The starting design was a 91-residue minibinder that laid two helices against the chi subunit of DNA polymerase III from a Deltaproteobacteria bacterium. All structures and outcomes here come from computation, with predicted interface scores standing in for measured affinities.

Target: MRAYDGERDTLENGKYMTNLKIRADFFEVVSIKWELALCKYIEDAVERGERIYIWAESSQLAEYLDDLLWTYNESSFIPHARWNDCDISEPVAIGTTPGNPNDAMRLVVAGRVDPEQLCTGIEDYSYLVDFVQKRDESLTMHARARWSALSKAGVSVEFNAEADG

Starting design: FEEIVESYAKRFEAFKEVMKNASPEYRRRNFEKFLENLAKRLREGHEEDPDISEEELERRIREVQKNFKKEFEEFLKELGEEGEEEEEEEE

Helix 1 followed a target loop. Its S7, K10 and R11 gathered around the target's E74, while A14, F15, V18 and M19 covered the target's F77. On helix 2, K33, F34 and N37 lay against the target's W70. Salt bridges flanked these aromatic contacts, running from binder R29 and K33 to target E90, and from binder K40 to target D67.

The first variant, M19E/R29T, was far inferior by the score, with no reliable pose. Binder M19 had rested on target F77 and P79, a greasy surface poorly suited to glutamate. Binder R29 had bonded to target S89 and E90, and threonine lacks both its reach and its charge. Either mutation could have been responsible.

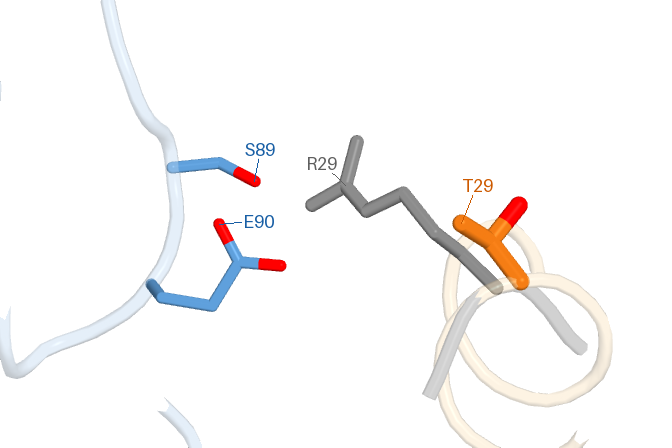
R29T near target S89 and E90, overlaid on the earlier pose, with the old side chain gray, the new one orange and target residues blue. In every panel, a dashed line is a polar contact in that particular model; only those that persist from model to model count as bonds in the text.

N30G/K33A/F34W was predicted to be strongly deleterious, and its placement became uncertain. Binder N30 had touched target F77, F34 had touched W70, and K33 had linked W70, E90 and the H80 backbone. Glycine and alanine remove most of that contact surface, while tryptophan may have crowded the space left by phenylalanine.

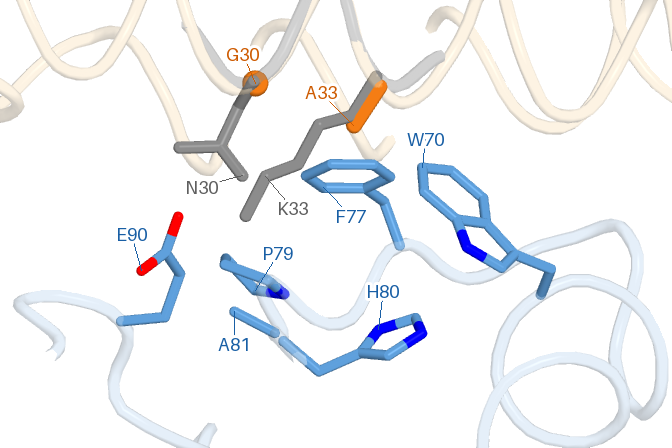
K33A and N30G overlaid on the earlier pose, with target W70, F77, H80 and E90.

With R11E/M19W, predicted binding was sharply reduced and no convincing complex emerged. Binder R11 had hydrogen-bonded to the backbone of target W70 and T71. Glutamate cannot donate those bonds and would bring negative charge near target E74. Tryptophan may also have fitted target F77 and P79 less easily than flexible methionine.

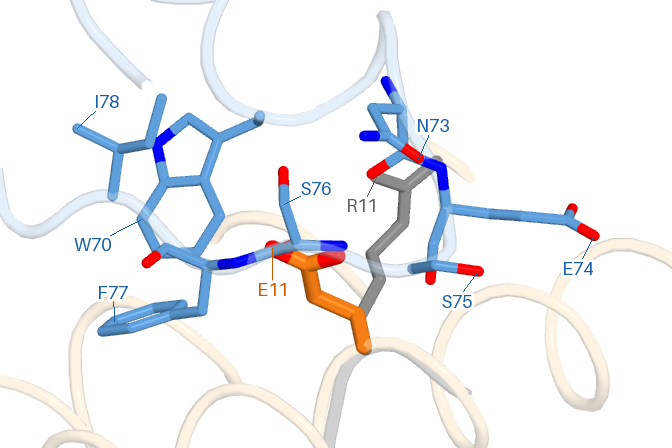
R11E overlaid on the earlier pose, beside target W70, E74 and F77.

K33R/N37Q was inferior by the score. Both helix 2 positions had lain against target W70, and both mutations lengthen the side chain while keeping its general character. The new pose was too uncertain for contacts to explain the decline, so the starting design remained the best so far.

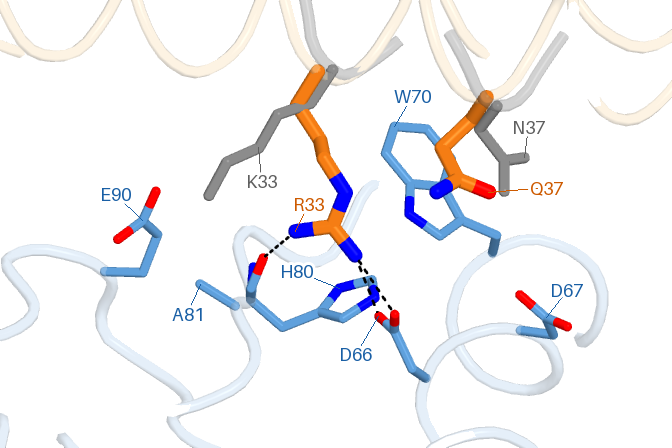
K33R and N37Q with target D66, D67, W70 and E90.

Y8W/E73K greatly improved predicted binding and became the best design so far. In helix 1, Y8 had only grazed target T71, whereas W8 settled against target W70. Binder position 73, in helix 3, made no lasting target contact before or after. The new aromatic packing is the likelier explanation, though an indirect effect of the charge reversal cannot be excluded. The gain came even though binder R11 lost its hydrogen bond to target T71 and R41 lost its packing there.

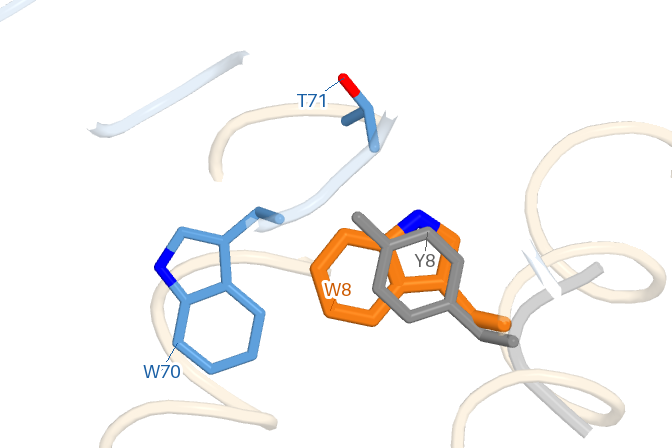
Y8W beside target W70 and T71.

On this new background, R11Q/N30S was far inferior by the score and could not be placed with confidence. Binder R11 had been bonding to the backbone of target W70 and N73, and N30 had lain on F77. Both replacements are shorter polar residues, which may have given up contacts without supplying anything in return.

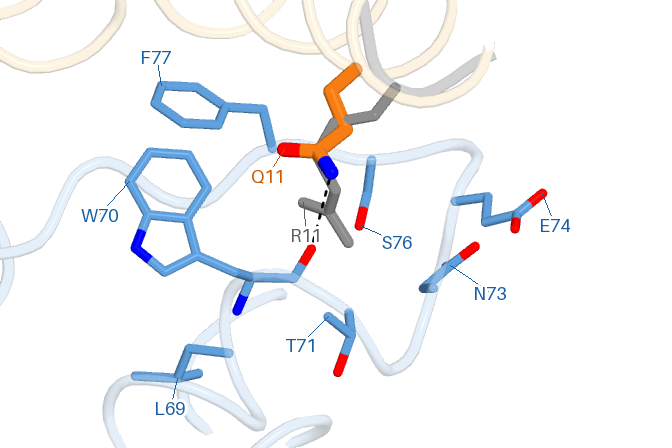
R11Q among target W70, N73, E74 and F77.

Predicted binding was also much reduced by W8Y/R29I/N30M, which left no dependable pose. It removed the binder tryptophan lying on target W70, put a hydrocarbon where R29 had met target S89 and E90, and enlarged the residue next to target F77. The lost packing and lost salt bridge are both plausible causes.

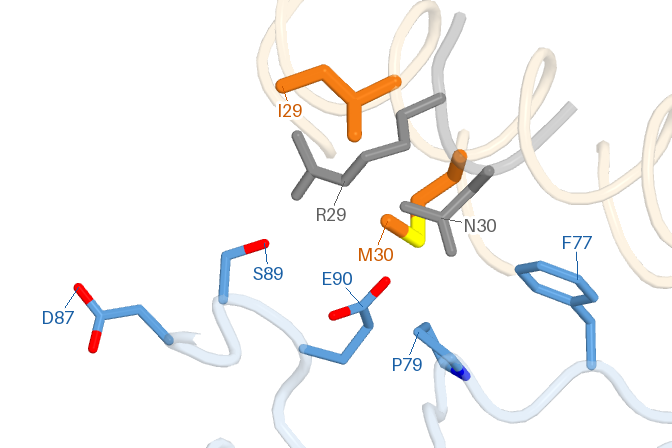
N30M and R29I with target F77, P79, S89 and E90.

W8Y/R11A was predicted to be highly deleterious, again without a trustworthy pose. Besides giving up the tryptophan contact with target W70, it cut binder R11 down to a methyl group. Helix 1 probably had too little left to hold this end of the site.

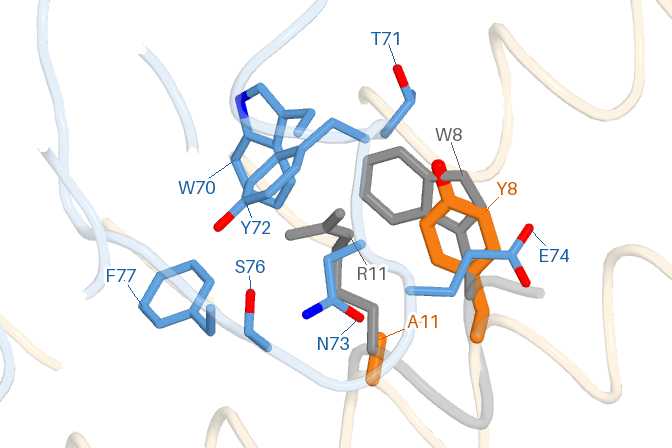
R11A and W8Y near target W70, T71, N73 and E74.

For R11L/F15R, the score was far inferior and the binding mode unresolved. Leucine cannot make the side-chain hydrogen bonds that binder R11 had offered the target backbone. Arginine at 15 replaced a ring lying on target F77 with a charged group, which is usually costly to bury. This pair alone could not separate the two effects.

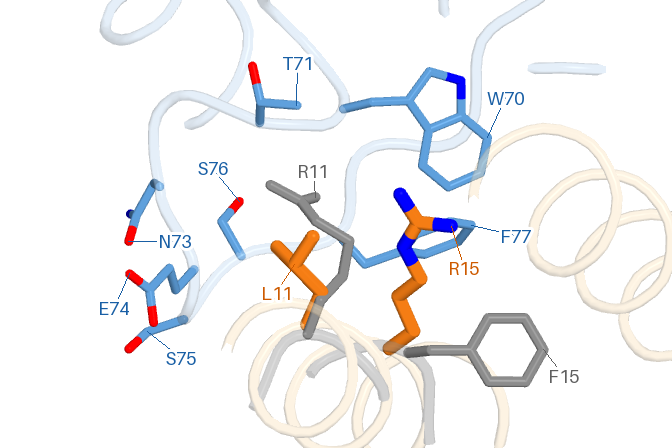
R11L and F15R overlaid on the earlier pose, with target W70, E74 and F77.

F15Y/F34Y reduced predicted binding severely, leaving the pose in doubt. The binder's two phenylalanines had met target F77 and W70, respectively, and each gained only a hydroxyl. One or both sites may lack room for it, or a partner to satisfy its hydrogen bonding.

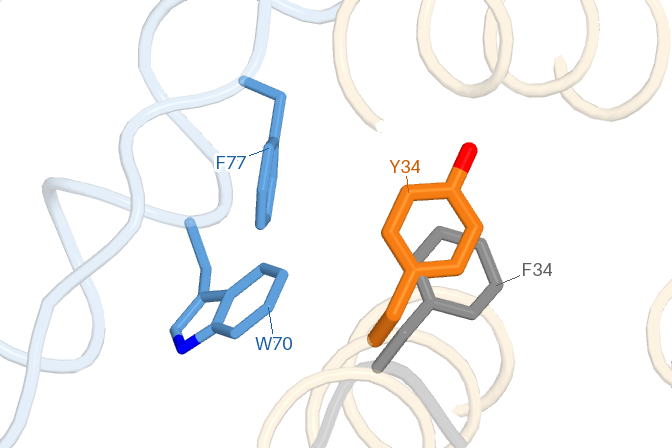
F34Y beside target W70 and F77.

K33R/N37R/R41H was predicted to be beneficial and took over as the best design so far. Binder R33 preserved the lysine's contacts with target W70 and E90. N37 had engaged only W70, but R37 lay along that ring and formed salt bridges with target E63, D66 and D67. Binder H41 hydrogen-bonded to D67 and nestled against D67 and T71, where R41 had scarcely brushed T71. Meanwhile, binder R11 traded its backbone partner N73 for T71.

Arginine at 37 suits this acidic stretch of target helix, with a long stem for packing and a positive tip for the carboxylates. It probably contributed, although it was not tested alone. The result also suggests that K33R was not harmful in itself when paired earlier with N37Q.

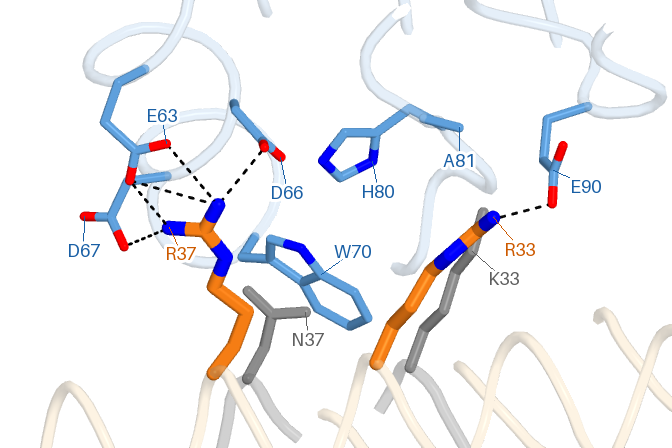
K33R and N37R with target E63, D66, D67, W70 and E90.

A14R/F34E/R37F proved far inferior by the score and yielded no credible pose. It put a long side chain where the binder's small A14 had met target S76, and an acid where F34 had met W70. Phenylalanine at 37 also removed the charge that had paired with the target's acidic helix. Any of these could have disrupted the fit.

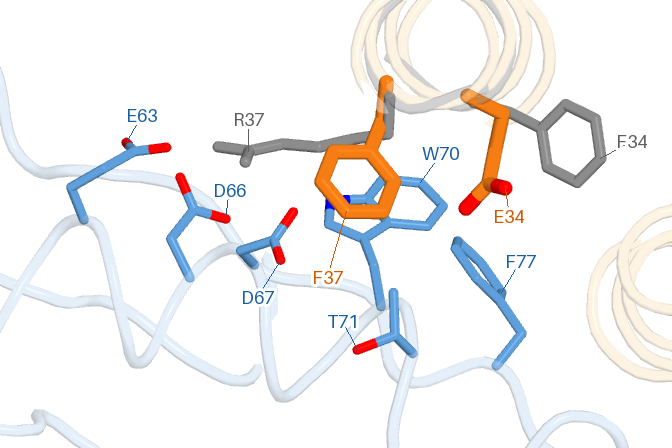
R37F and F34E overlaid on the earlier pose, with target E63, D66, D67 and W70.

Predicted binding was reduced with R33Q/K40Y. Binder Q33 still lay on target W70 but lost the salt bridge to E90, and Y40 only skimmed target D67, which K40 had paired with. Since the W70 packing survived, the decline most likely reflects the loss of positive charge.

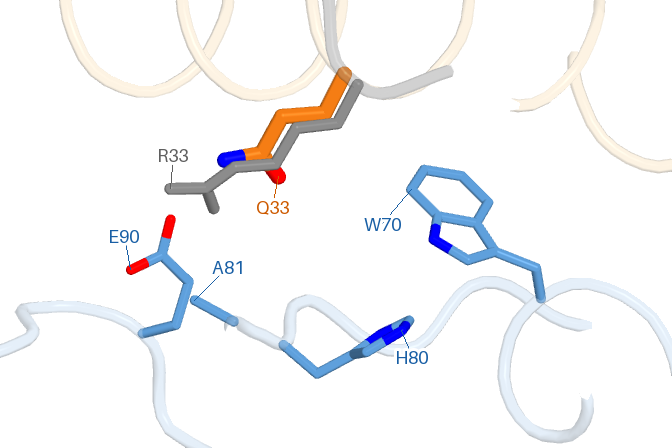
R33Q near target W70, H80 and E90.

S7A/F72Y was predicted to be neutral and was not carried forward. Binder A7 exchanged the serine's hydrogen bond to target E74 for simple packing, and M19 picked up contact with target P79. Position 72, in the binder's third helix, had no persistent target contact in either form. The serine's hydrogen bond therefore seems dispensable.

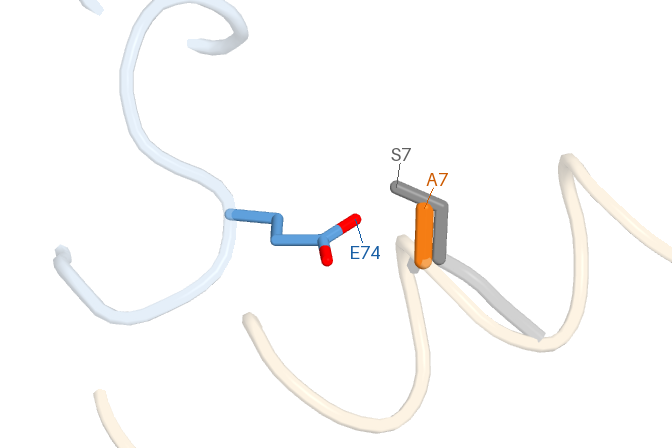
S7A next to target E74.

By the score, Y26W/R29Q was inferior. Binder W26 spread across target P79, E90 and P91, where tyrosine had touched only E90. However, Q29 made only glancing contact with E90, losing the arginine's salt bridge and its hydrogen bond to target S89. The broader packing apparently did not make up for those polar interactions.

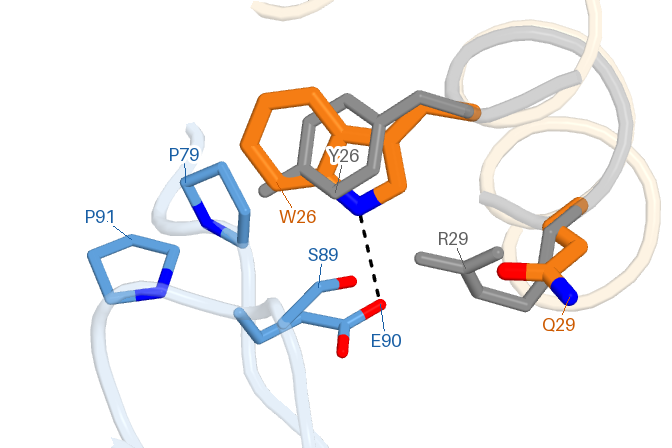
Y26W and R29Q with target P79, S89, E90 and P91.

R11L/Y26F improved predicted binding, and both mutations were kept. Binder L11 gave up the arginine's hydrogen bonds to target W70 and T71, but retained the backbone-to-backbone bond with E74 and now leaned on F77. Binder F26 added target P79 to its contact with E90. Both thus extended nonpolar coverage of the target loop, and the credit cannot be divided. In hindsight, F15R looks the likelier culprit in R11L/F15R, although helix 2 had changed since then.

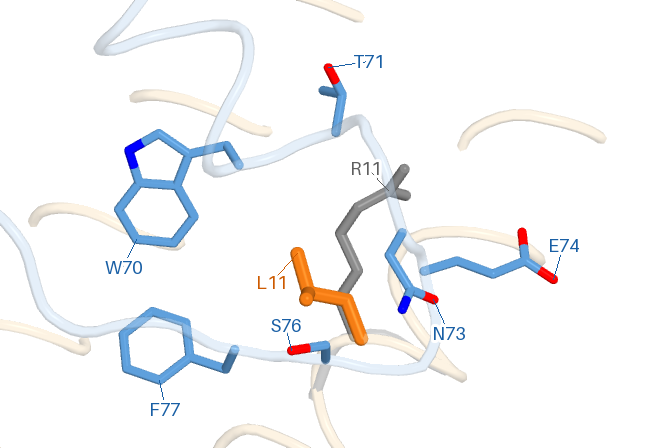
R11L among target W70, T71, E74 and F77.

S7N/W8I/R33V was predicted to be strongly deleterious, with no well-defined complex. Binder S7 had bonded to target E74, while W8 and R33 had both pressed against W70. Isoleucine and valine probably cover that ring less well, and valine cannot form a salt bridge with target E90.

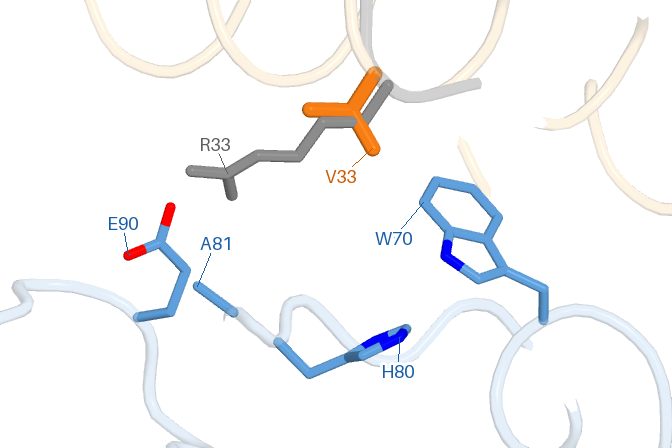
R33V overlaid on the earlier pose, with target W70, H80 and E90.

The best design overall was therefore the R11L/Y26F variant, which carried Y8W/R11L/Y26F/K33R/N37R/R41H/E73K relative to the start. It was far superior to the starting design by the score, and its interface was predicted with confidence.

Final design: FEEIVESWAKLFEAFKEVMKNASPEFRRRNFERFLERLAKHLREGHEEDPDISEEELERRIREVQKNFKKEFKEFLKELGEEGEEEEEEEE

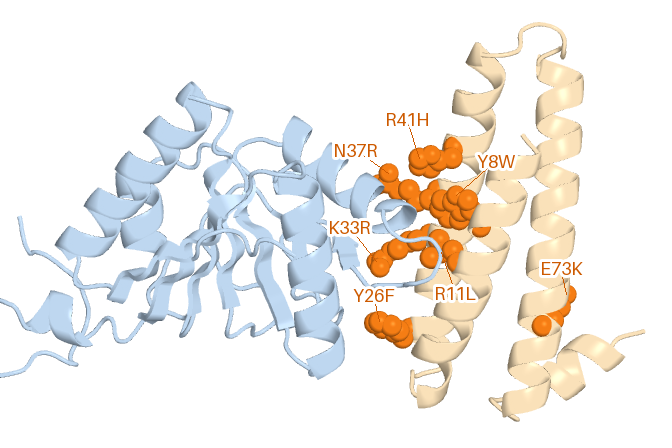
The final complex, with the target pale blue, the binder pale orange and side chains that differ from the start shown as orange spheres.

For this target, the predictions favor a nonpolar center with positive charges at its edges, though mutations always came in groups and single-position preferences remain inferences. Target W70 was best served by tryptophan at binder position 8, phenylalanine at 34 and the long stems of arginines 33 and 37. Target F77 and P79 suited the hydrophobic L11, F15, V18, M19 and F26, with N30 alongside and a small residue at 14.

Around that center, the predictions favor arginine at binder 29 and arginine or lysine at 33 for target E90. They favor arginine at 37 for target E63, D66 and D67, supported by binder K40 and H41, while binder K10 pairs with target E74 and position 7 accepts serine or alanine. They argue against neutralizing the basic residues at 29, 33, 37 and 40, shrinking W8, or putting charges or hydroxyls on the nonpolar contacts at 15, 19 and 34.